Side-chain replacements in a minibinder against a phage protein

The target was a phage protein, with this sequence: MIEKTVIKYLSEKLKPVPVLMEYPEKMDSTPYVVMEKTGSGEYNCIKSATIALQSVEESLQKAAELNETVKAAMDELAELRGIGSVSLNSDYNFTDTTTKQYRYQAIYNISYCE

The starting minibinder was: SLFEEAAADFREALRERFAGASPEDRRKGLLTKDRFLDVATRLRERLGIEDPEEEVSYFYSKQHRRVRYSKADLFLEVAEMMLRAQ

Backbone model:
Amino acid sequence: MIEKTVIKYLSEKLKPVPVLMEYPEKMDSTPYVVMEKTGSGEYNCIKSATIALQSVEESLQKAAELNETVKAAMDELAELRGIGSVSLNSDYNFTDTTTKQYRYQAIYNISYCE
Amino acid sequence: SLFEEAAADFREALRERFAGASPEDRRKGLLTKDRFLDVATRLRERLGIEDPEEEVSYFYSKQHRRVRYSKADLFLEVAEMMLRAQ
Repeated sequence: MIEKTVIKYLSEKLKPVPVLMEYPEKMDSTPYVVMEKTGSGEYNCIKSATIALQSVEESLQKAAELNETVKAAMDELAELRGIGSVSLNSDYNFTDTTTKQYRYQAIYNISYCE
Repeated sequence: SLFEEAAADFREALRERFAGASPEDRRKGLLTKDRFLDVATRLRERLGIEDPEEEVSYFYSKQHRRVRYSKADLFLEVAEMMLRAQ
């Protein structure tokens, strides 16, 4: 399961920043990263996934800095056995201005075989 | 078996291509897509399976503009699965 692989990898790389699959109930528990698989596919025996990584912090600058740390860690994910490639699709300011939740989103395309 | 012989030849040919790569590519464990694809095409021709160009693209690193040498084993696993699916 690609989600389990990515979470395990990132949690170790980003300590002590937690990596979650759901937003926490207490919105003031920054910093944290939320991960979501937003799409998946398969071509022959190669699987693909689209993964969204949301870096949530107490300010926009801190969210951008955490996003850079997340991207650096993701650059090395491709070295894991079973991962074919890891490509940044896009990243951008993803702040929720209604709740003033400062966050950056990075969208990754991952190919892998299980 | 034919697959085991083809895999051994693939690894040897890829090693030769890697040894001839630039010093920077060797240090980073990288190959150009064309070098990887040349060896992959020979494997697929020997096995009687489809042209690997699209499959090789799934191993391509846009960041490095290269394919990682370490993905040779995964590529062979995919090739073996494709052969069994025929």

All structures and binding effects here were predicted from modelled interfaces, and none was measured.

The first round put isoleucine in place of the binder's Tyr58 and glutamine in place of Lys71, and the variant was predicted to bind far worse. Tyr58, on helix 4, had rested against the target's Tyr43, Ile46 and Ser111, with its backbone hydrogen-bonded to Ser85 and Ser111. Lys71, on helix 5, had bonded to the target's backbone at Ala78, Leu80 and Ile83. The variant could not be placed reliably, and either replacement could have been responsible.

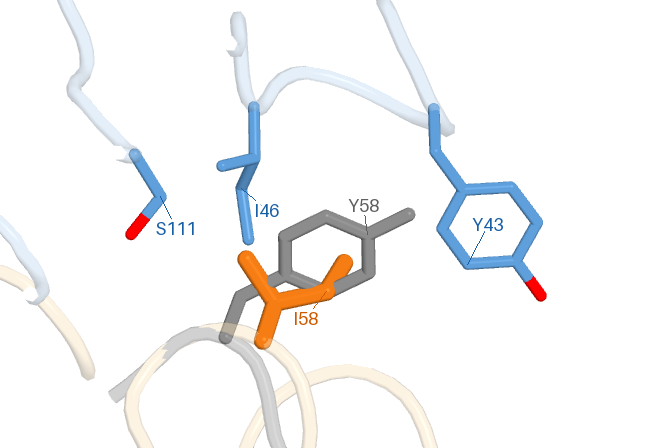
Isoleucine in place of Tyr58, with the old side chain gray, the new one orange, and target Tyr43, Ile46 and Ser111 blue. Throughout, dashed lines are the polar contacts of just the one model drawn; the text follows the consensus of the predictions, so the two can differ.

Threonine in place of Tyr58, with leucine in place of Lys62, also ranked far worse than the start. No dependable binding geometry emerged. Lys62, in a loop, had only grazed target Ser87, which made position 58 the likelier cause. Threonine, like isoleucine, branches at its beta carbon and may be a poor substitute for a ring on a helix.

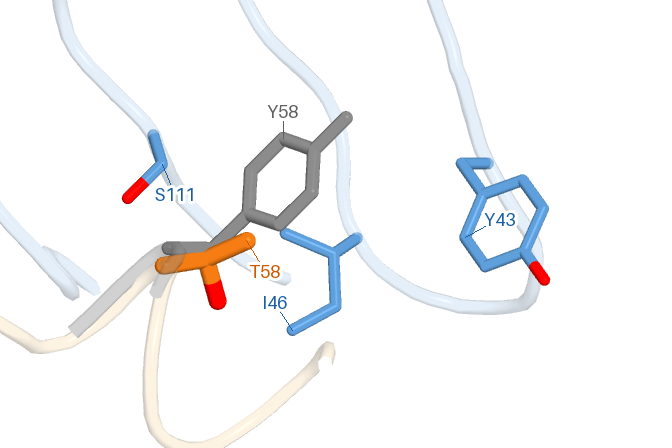
Threonine in place of Tyr58, beside target Tyr43, Ile46 and Ser111.

With lysine in place of both Tyr58 and Met81, the predicted effect was neutral, and the start remained the working design. Lys58 kept the backbone hydrogen bonds and lay against target Tyr43 and Ile46, presumably through its long aliphatic stem. On helix 5, Lys81 retained methionine's contact with target Cys45, lost Cys113 and bonded to the backbone of Glu114. A ring at 58 was thus dispensable, at least in this pairing.

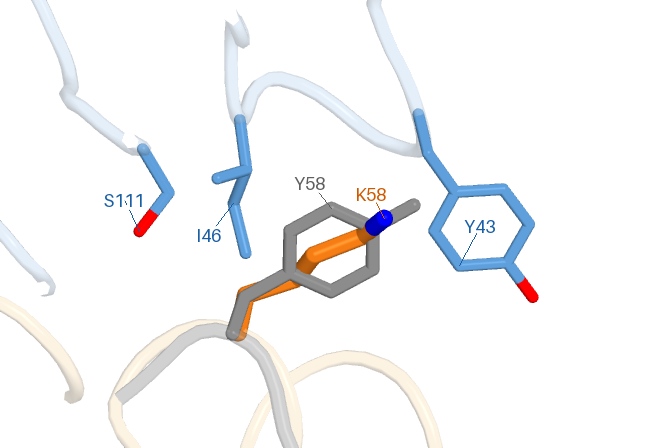
Lysine in place of Tyr58, beside target Tyr43, Ile46 and Ser111.

Round four tried histidine in place of Tyr60 and valine in place of Leu74, and the modelled interface deteriorated sharply. The binder had no convincing placement. Tyr60 had merely brushed target Ser85 and Ser87 from its loop, whereas Leu74, on helix 5, had covered target Gly82. Glycine offers no side chain, so its partner must reach the backbone, and valine may have been too short.

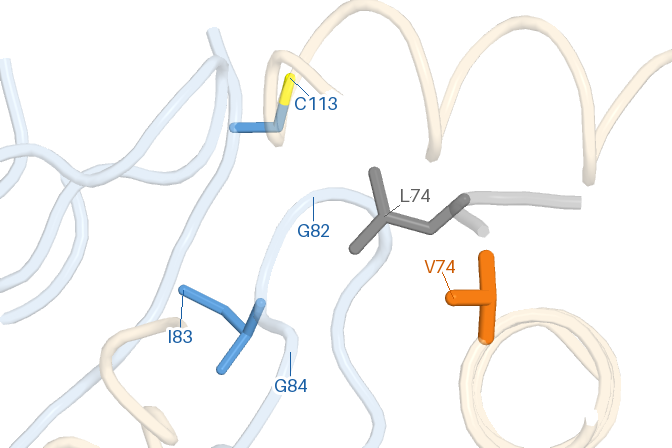
Valine in place of Leu74, laid onto the earlier design's pose near target Gly82, Ile83, Gly84 and Cys113.

Valine in place of Leu74 came up again, now with serine in place of the binder's Met82, and ranked far worse. The complex was again uncertain. Met82, on helix 5, had made only glancing contact with target Asn44 and Cys45. Two losses sharing Val74 pointed toward a need for leucine's reach, although the valine was never tested alone.

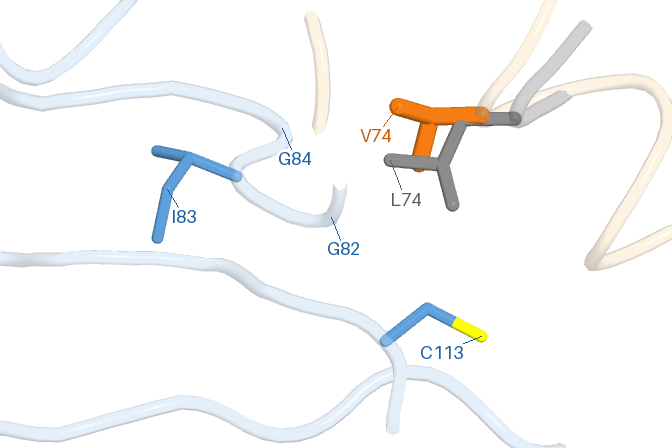
Valine in place of Leu74, with target Gly82, Ile83, Gly84 and Cys113.

For serine in place of Phe59 and phenylalanine in place of Val78, the predicted effect was strongly negative. Phe59, on helix 4, had lain over target Gly84, and Val78, on helix 5, against target Ile46. The new contacts could not be trusted, but the pair plausibly uncovered a flat patch of backbone while crowding the isoleucine.

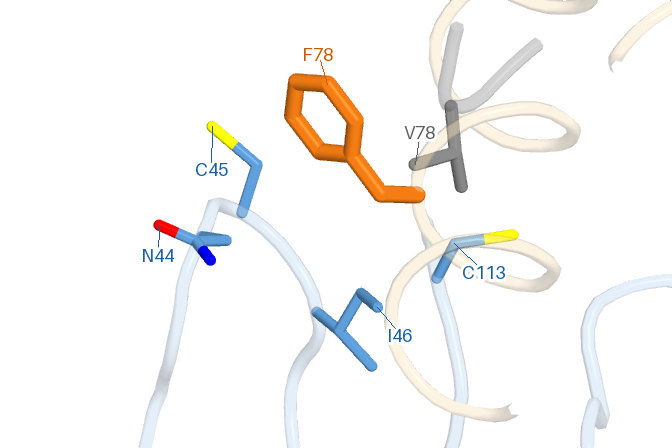
Phenylalanine in place of Val78, near target Asn44, Cys45, Ile46 and Cys113.

Round seven introduced arginine in place of Tyr58 and tyrosine in place of Phe59, and the design was predicted to bind far worse. It found no well-defined position on the target. Since lysine had been tolerated at 58, positive charge alone was an unlikely explanation. Arginine's broad tip may have fitted badly, or the added hydroxyl at 59 may have been unwelcome over target Gly84.

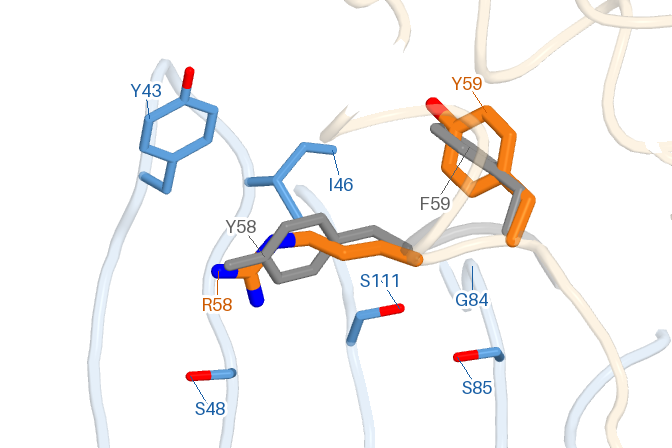
Arginine in place of Tyr58 and tyrosine in place of Phe59, near target Tyr43, Ile46, Gly84 and Ser111.

With serine in place of Glu55 and histidine in place of Tyr58, both on helix 4, the modelled interface improved, and this became the working design. Ser55 gave up glutamate's hydrogen bond to target Asn44 and most of its contact with Ile46. His58 lost target Tyr43 but stayed against Ile46 and Ser111, hydrogen-bonded to Ser111 through its side chain, and added a bond between its backbone and that of Ser85. The binder's Met82 also settled onto target Cys45. A compact polar ring seemed suited to this mix of serines and isoleucine, though Ser55 may have shared the credit.

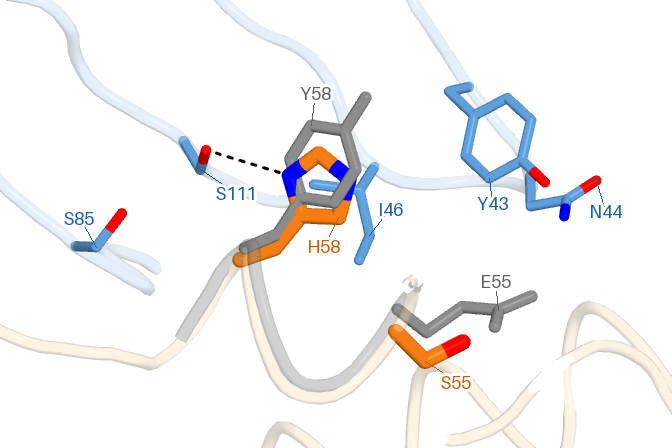
Histidine in place of Tyr58 and serine in place of Glu55, with target Tyr43, Asn44, Ile46, Ser85 and Ser111.

Arginine in place of Gln63, together with leucine in place of Lys71, ranked far worse than the new working design. No reliable complex was obtained. Gln63 had reached from its loop to touch and hydrogen-bond with target Asp75. Lys71 had bonded to the target's backbone at Ala78, Leu80 and Ile83, where a helix ends. Exposed carbonyls at such a site suit an ammonium group, which leucine cannot supply.

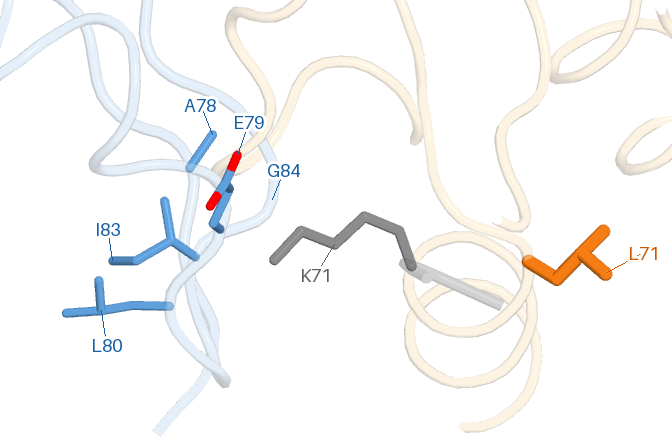
Leucine in place of Lys71, laid onto the earlier design's pose near target Ala78, Leu80 and Ile83.

Round ten placed histidine in place of Phe59 and phenylalanine in place of Lys62, with a large negative predicted effect. The binder's orientation was left unresolved. Phe59 had contacted target Ile46 and Gly84, while Lys62 had only skimmed Ser87 and Leu88. A polar ring may have covered the glycine poorly, although an exposed phenylalanine at 62 could also have hurt.

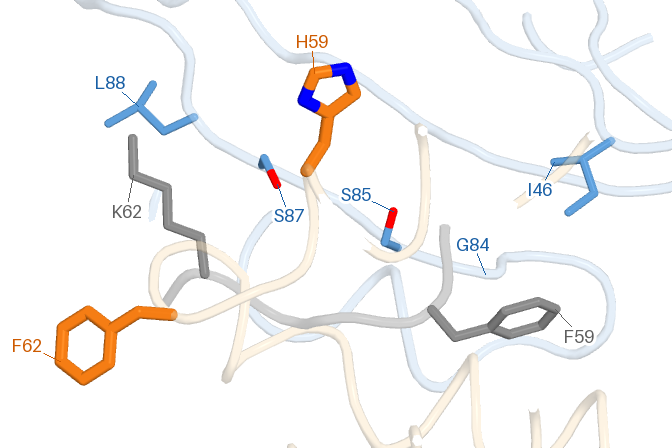
Histidine in place of Phe59 and phenylalanine in place of Lys62, laid onto the earlier design's pose near target Ile46, Gly84, Ser87 and Leu88.

A variant with glutamine in place of Glu50 and isoleucine in place of Val78 was predicted to bind worse. Position 50, in a loop, lost its hydrogen bond to target Asn44, while Ile78 met target Ile46 and Cys113 just as valine had. Either an uncompensated loss of that bond or the extra bulk at 78 could have accounted for the drop.

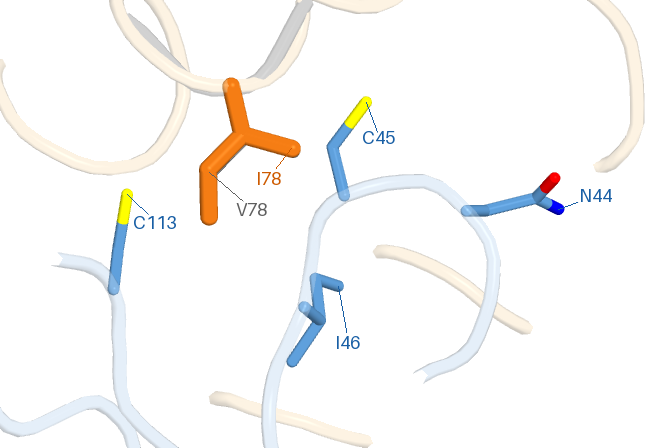
Isoleucine in place of Val78, near target Asn44, Cys45, Ile46 and Cys113.

Proline in place of Glu50, with glutamine in place of Met82, ranked better, and both were carried forward. Pro50 likewise lost the bond to target Asn44, but Gln82 made a new one to that residue's backbone while preserving methionine's contacts with Asn44 and Cys45. The binder's Arg68 also came to rest on target Ala78. Glutamine's similar length and polar tip offered a reasonable explanation, though proline might have helped by stiffening its loop.

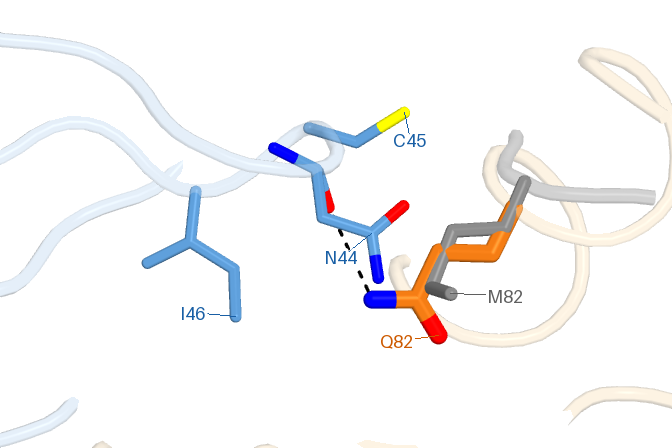
Glutamine in place of Met82, beside target Asn44, Cys45 and Ile46.

In round thirteen, with leucine in place of Phe59 and alanine in place of Leu74, the modelled interface deteriorated greatly. Leu59 still covered target Gly84, but Ala74 lost Gly82 and scarcely reached Cys113. Among other shifts, the binder's Arg68 left target Ala78, and its Met81 left target Cys113 as its Glu77 moved in. The result fitted the earlier suspicion that shortening residue 74 was costly, without clearing Leu59.

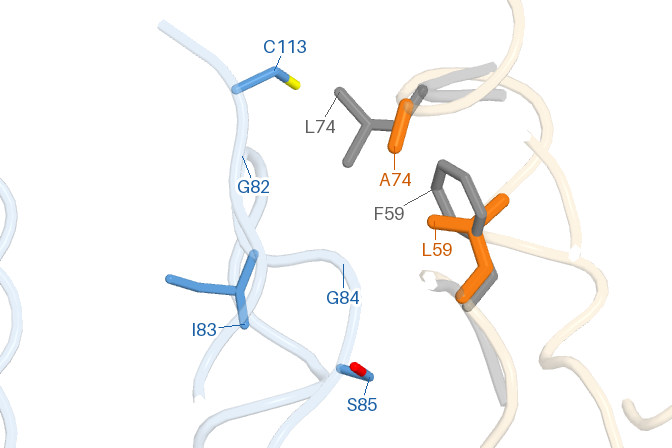
Alanine in place of Leu74 and leucine in place of Phe59, near target Gly82, Gly84 and Cys113.

Serine in place of Arg44, arginine in place of Glu45 and isoleucine in place of Val67 had a positive predicted effect, and all three entered the working design. None of these binder positions, the first two on helix 3 and the third in a loop, touched the target consistently before or after. Elsewhere, the binder's Arg68 and Met81 lost contact with target Glu79 and Cys113, respectively. The contacts did not explain the gain.

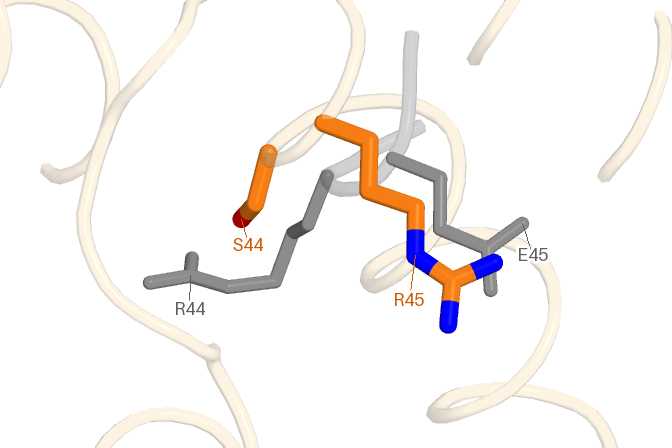
Serine in place of Arg44 and arginine in place of Glu45, with no target residue close enough to draw.

Threonine in place of both His58 and Gln82 was predicted to bind far worse. Thr58 still touched target Ile46 and used its backbone to bond to Ser85 and Ser111, but lacked histidine's packing and side-chain bond at Ser111. Thr82 hardly reached target Asn44 and Cys45 and lost the bond to the Asn44 backbone. The binder's Gln63 also slipped off target Asp75. Polarity without reach appeared insufficient.

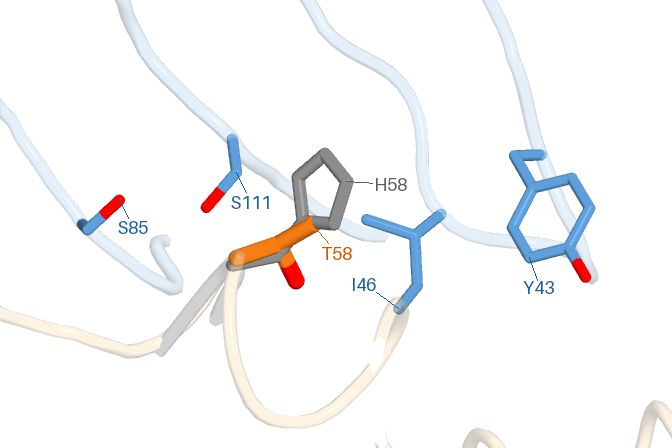
Threonine in place of His58, beside target Tyr43, Ile46, Ser85 and Ser111.

Round sixteen brought phenylalanine in place of Lys71 and serine in place of Met81, and ranked far worse. The variant had no credible docked arrangement. Phenylalanine could not reproduce lysine's hydrogen bonds to the target backbone, and serine was probably too small to cover target Cys45 as methionine had.

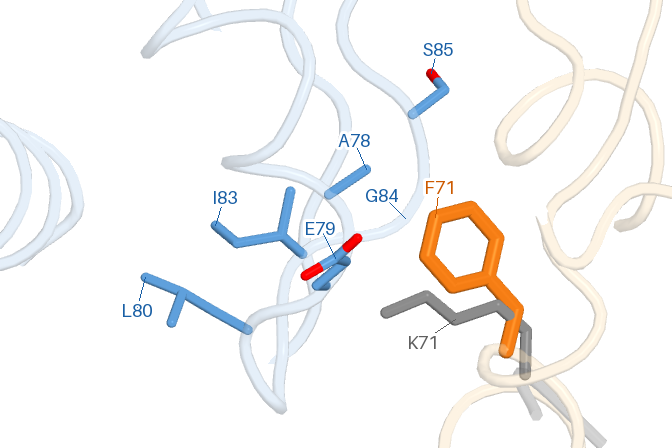
Phenylalanine in place of Lys71, near target Ala78, Glu79, Leu80 and Ile83.

With threonine in place of Tyr60 and arginine in place of Gln63, the predicted effect was strongly negative. Position 60 stayed marginal, and Arg63 made only slight contact with target Asp75 despite their opposite charges. The binder's Asp51 gained a hydrogen bond to target Tyr43, but its Glu54, Phe59 and Arg68 came away from target Tyr43, Gly84 and Ala78, respectively. Such scattered losses suggested that this loop helped to seat the whole binding face.

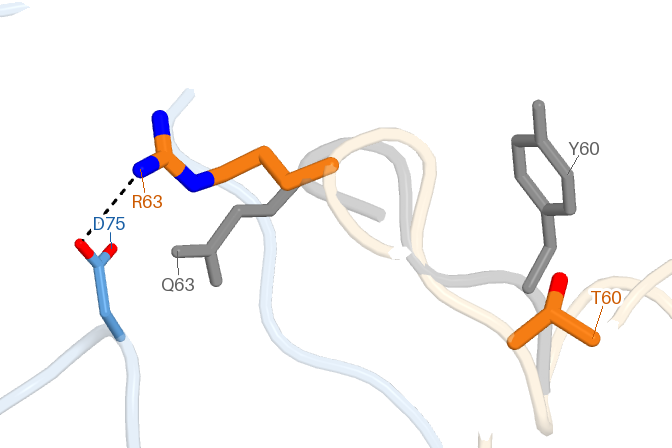
Threonine in place of Tyr60 and arginine in place of Gln63, with target Asp75.

The best design was the one from round fourteen, carrying Ser44, Arg45, Pro50, Ser55, His58, Ile67 and Gln82. It ranked far better than the start, and its interface was modelled with confidence. Its sequence was: SLFEEAAADFREALRERFAGASPEDRRKGLLTKDRFLDVATRLSRRLGIPDPEESVSHFYSKQHRRIRYSKADLFLEVAEMQLRAQ

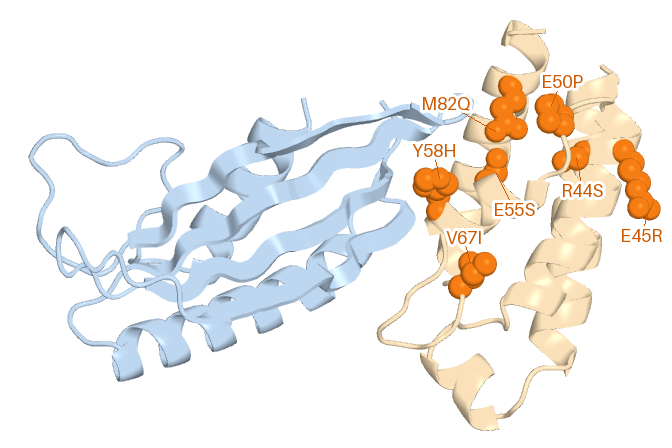
The whole final complex, with the target pale blue, the binder pale orange and the side chains that differ from the start as orange spheres.

Taken together, the predictions favored a binder that covered the target's glycines and hydrophobic side chains while hydrogen-bonding to its exposed backbone. The nonpolar cover came from Phe59 over target Gly84, Leu74 over Gly82 and Cys113, Val78 against Ile46 and Cys113, and Met81 against Cys45. The favored polar residues were Lys71 for the target backbone at Ala78, Leu80 and Ile83, Gln82 for the backbone of Asn44, and His58 for Ile46, Ser85 and Ser111. The binder's Glu54, Gln63 and Arg68 completed the interface.

The predictions disfavored beta-branched residues at 58, shorter ones at 74 or 82, bulkier ones at 78, arginine at 63, and every tested replacement of Phe59, Tyr60 or Lys71. Because replacements always came in groups, each of these preferences remained an inference.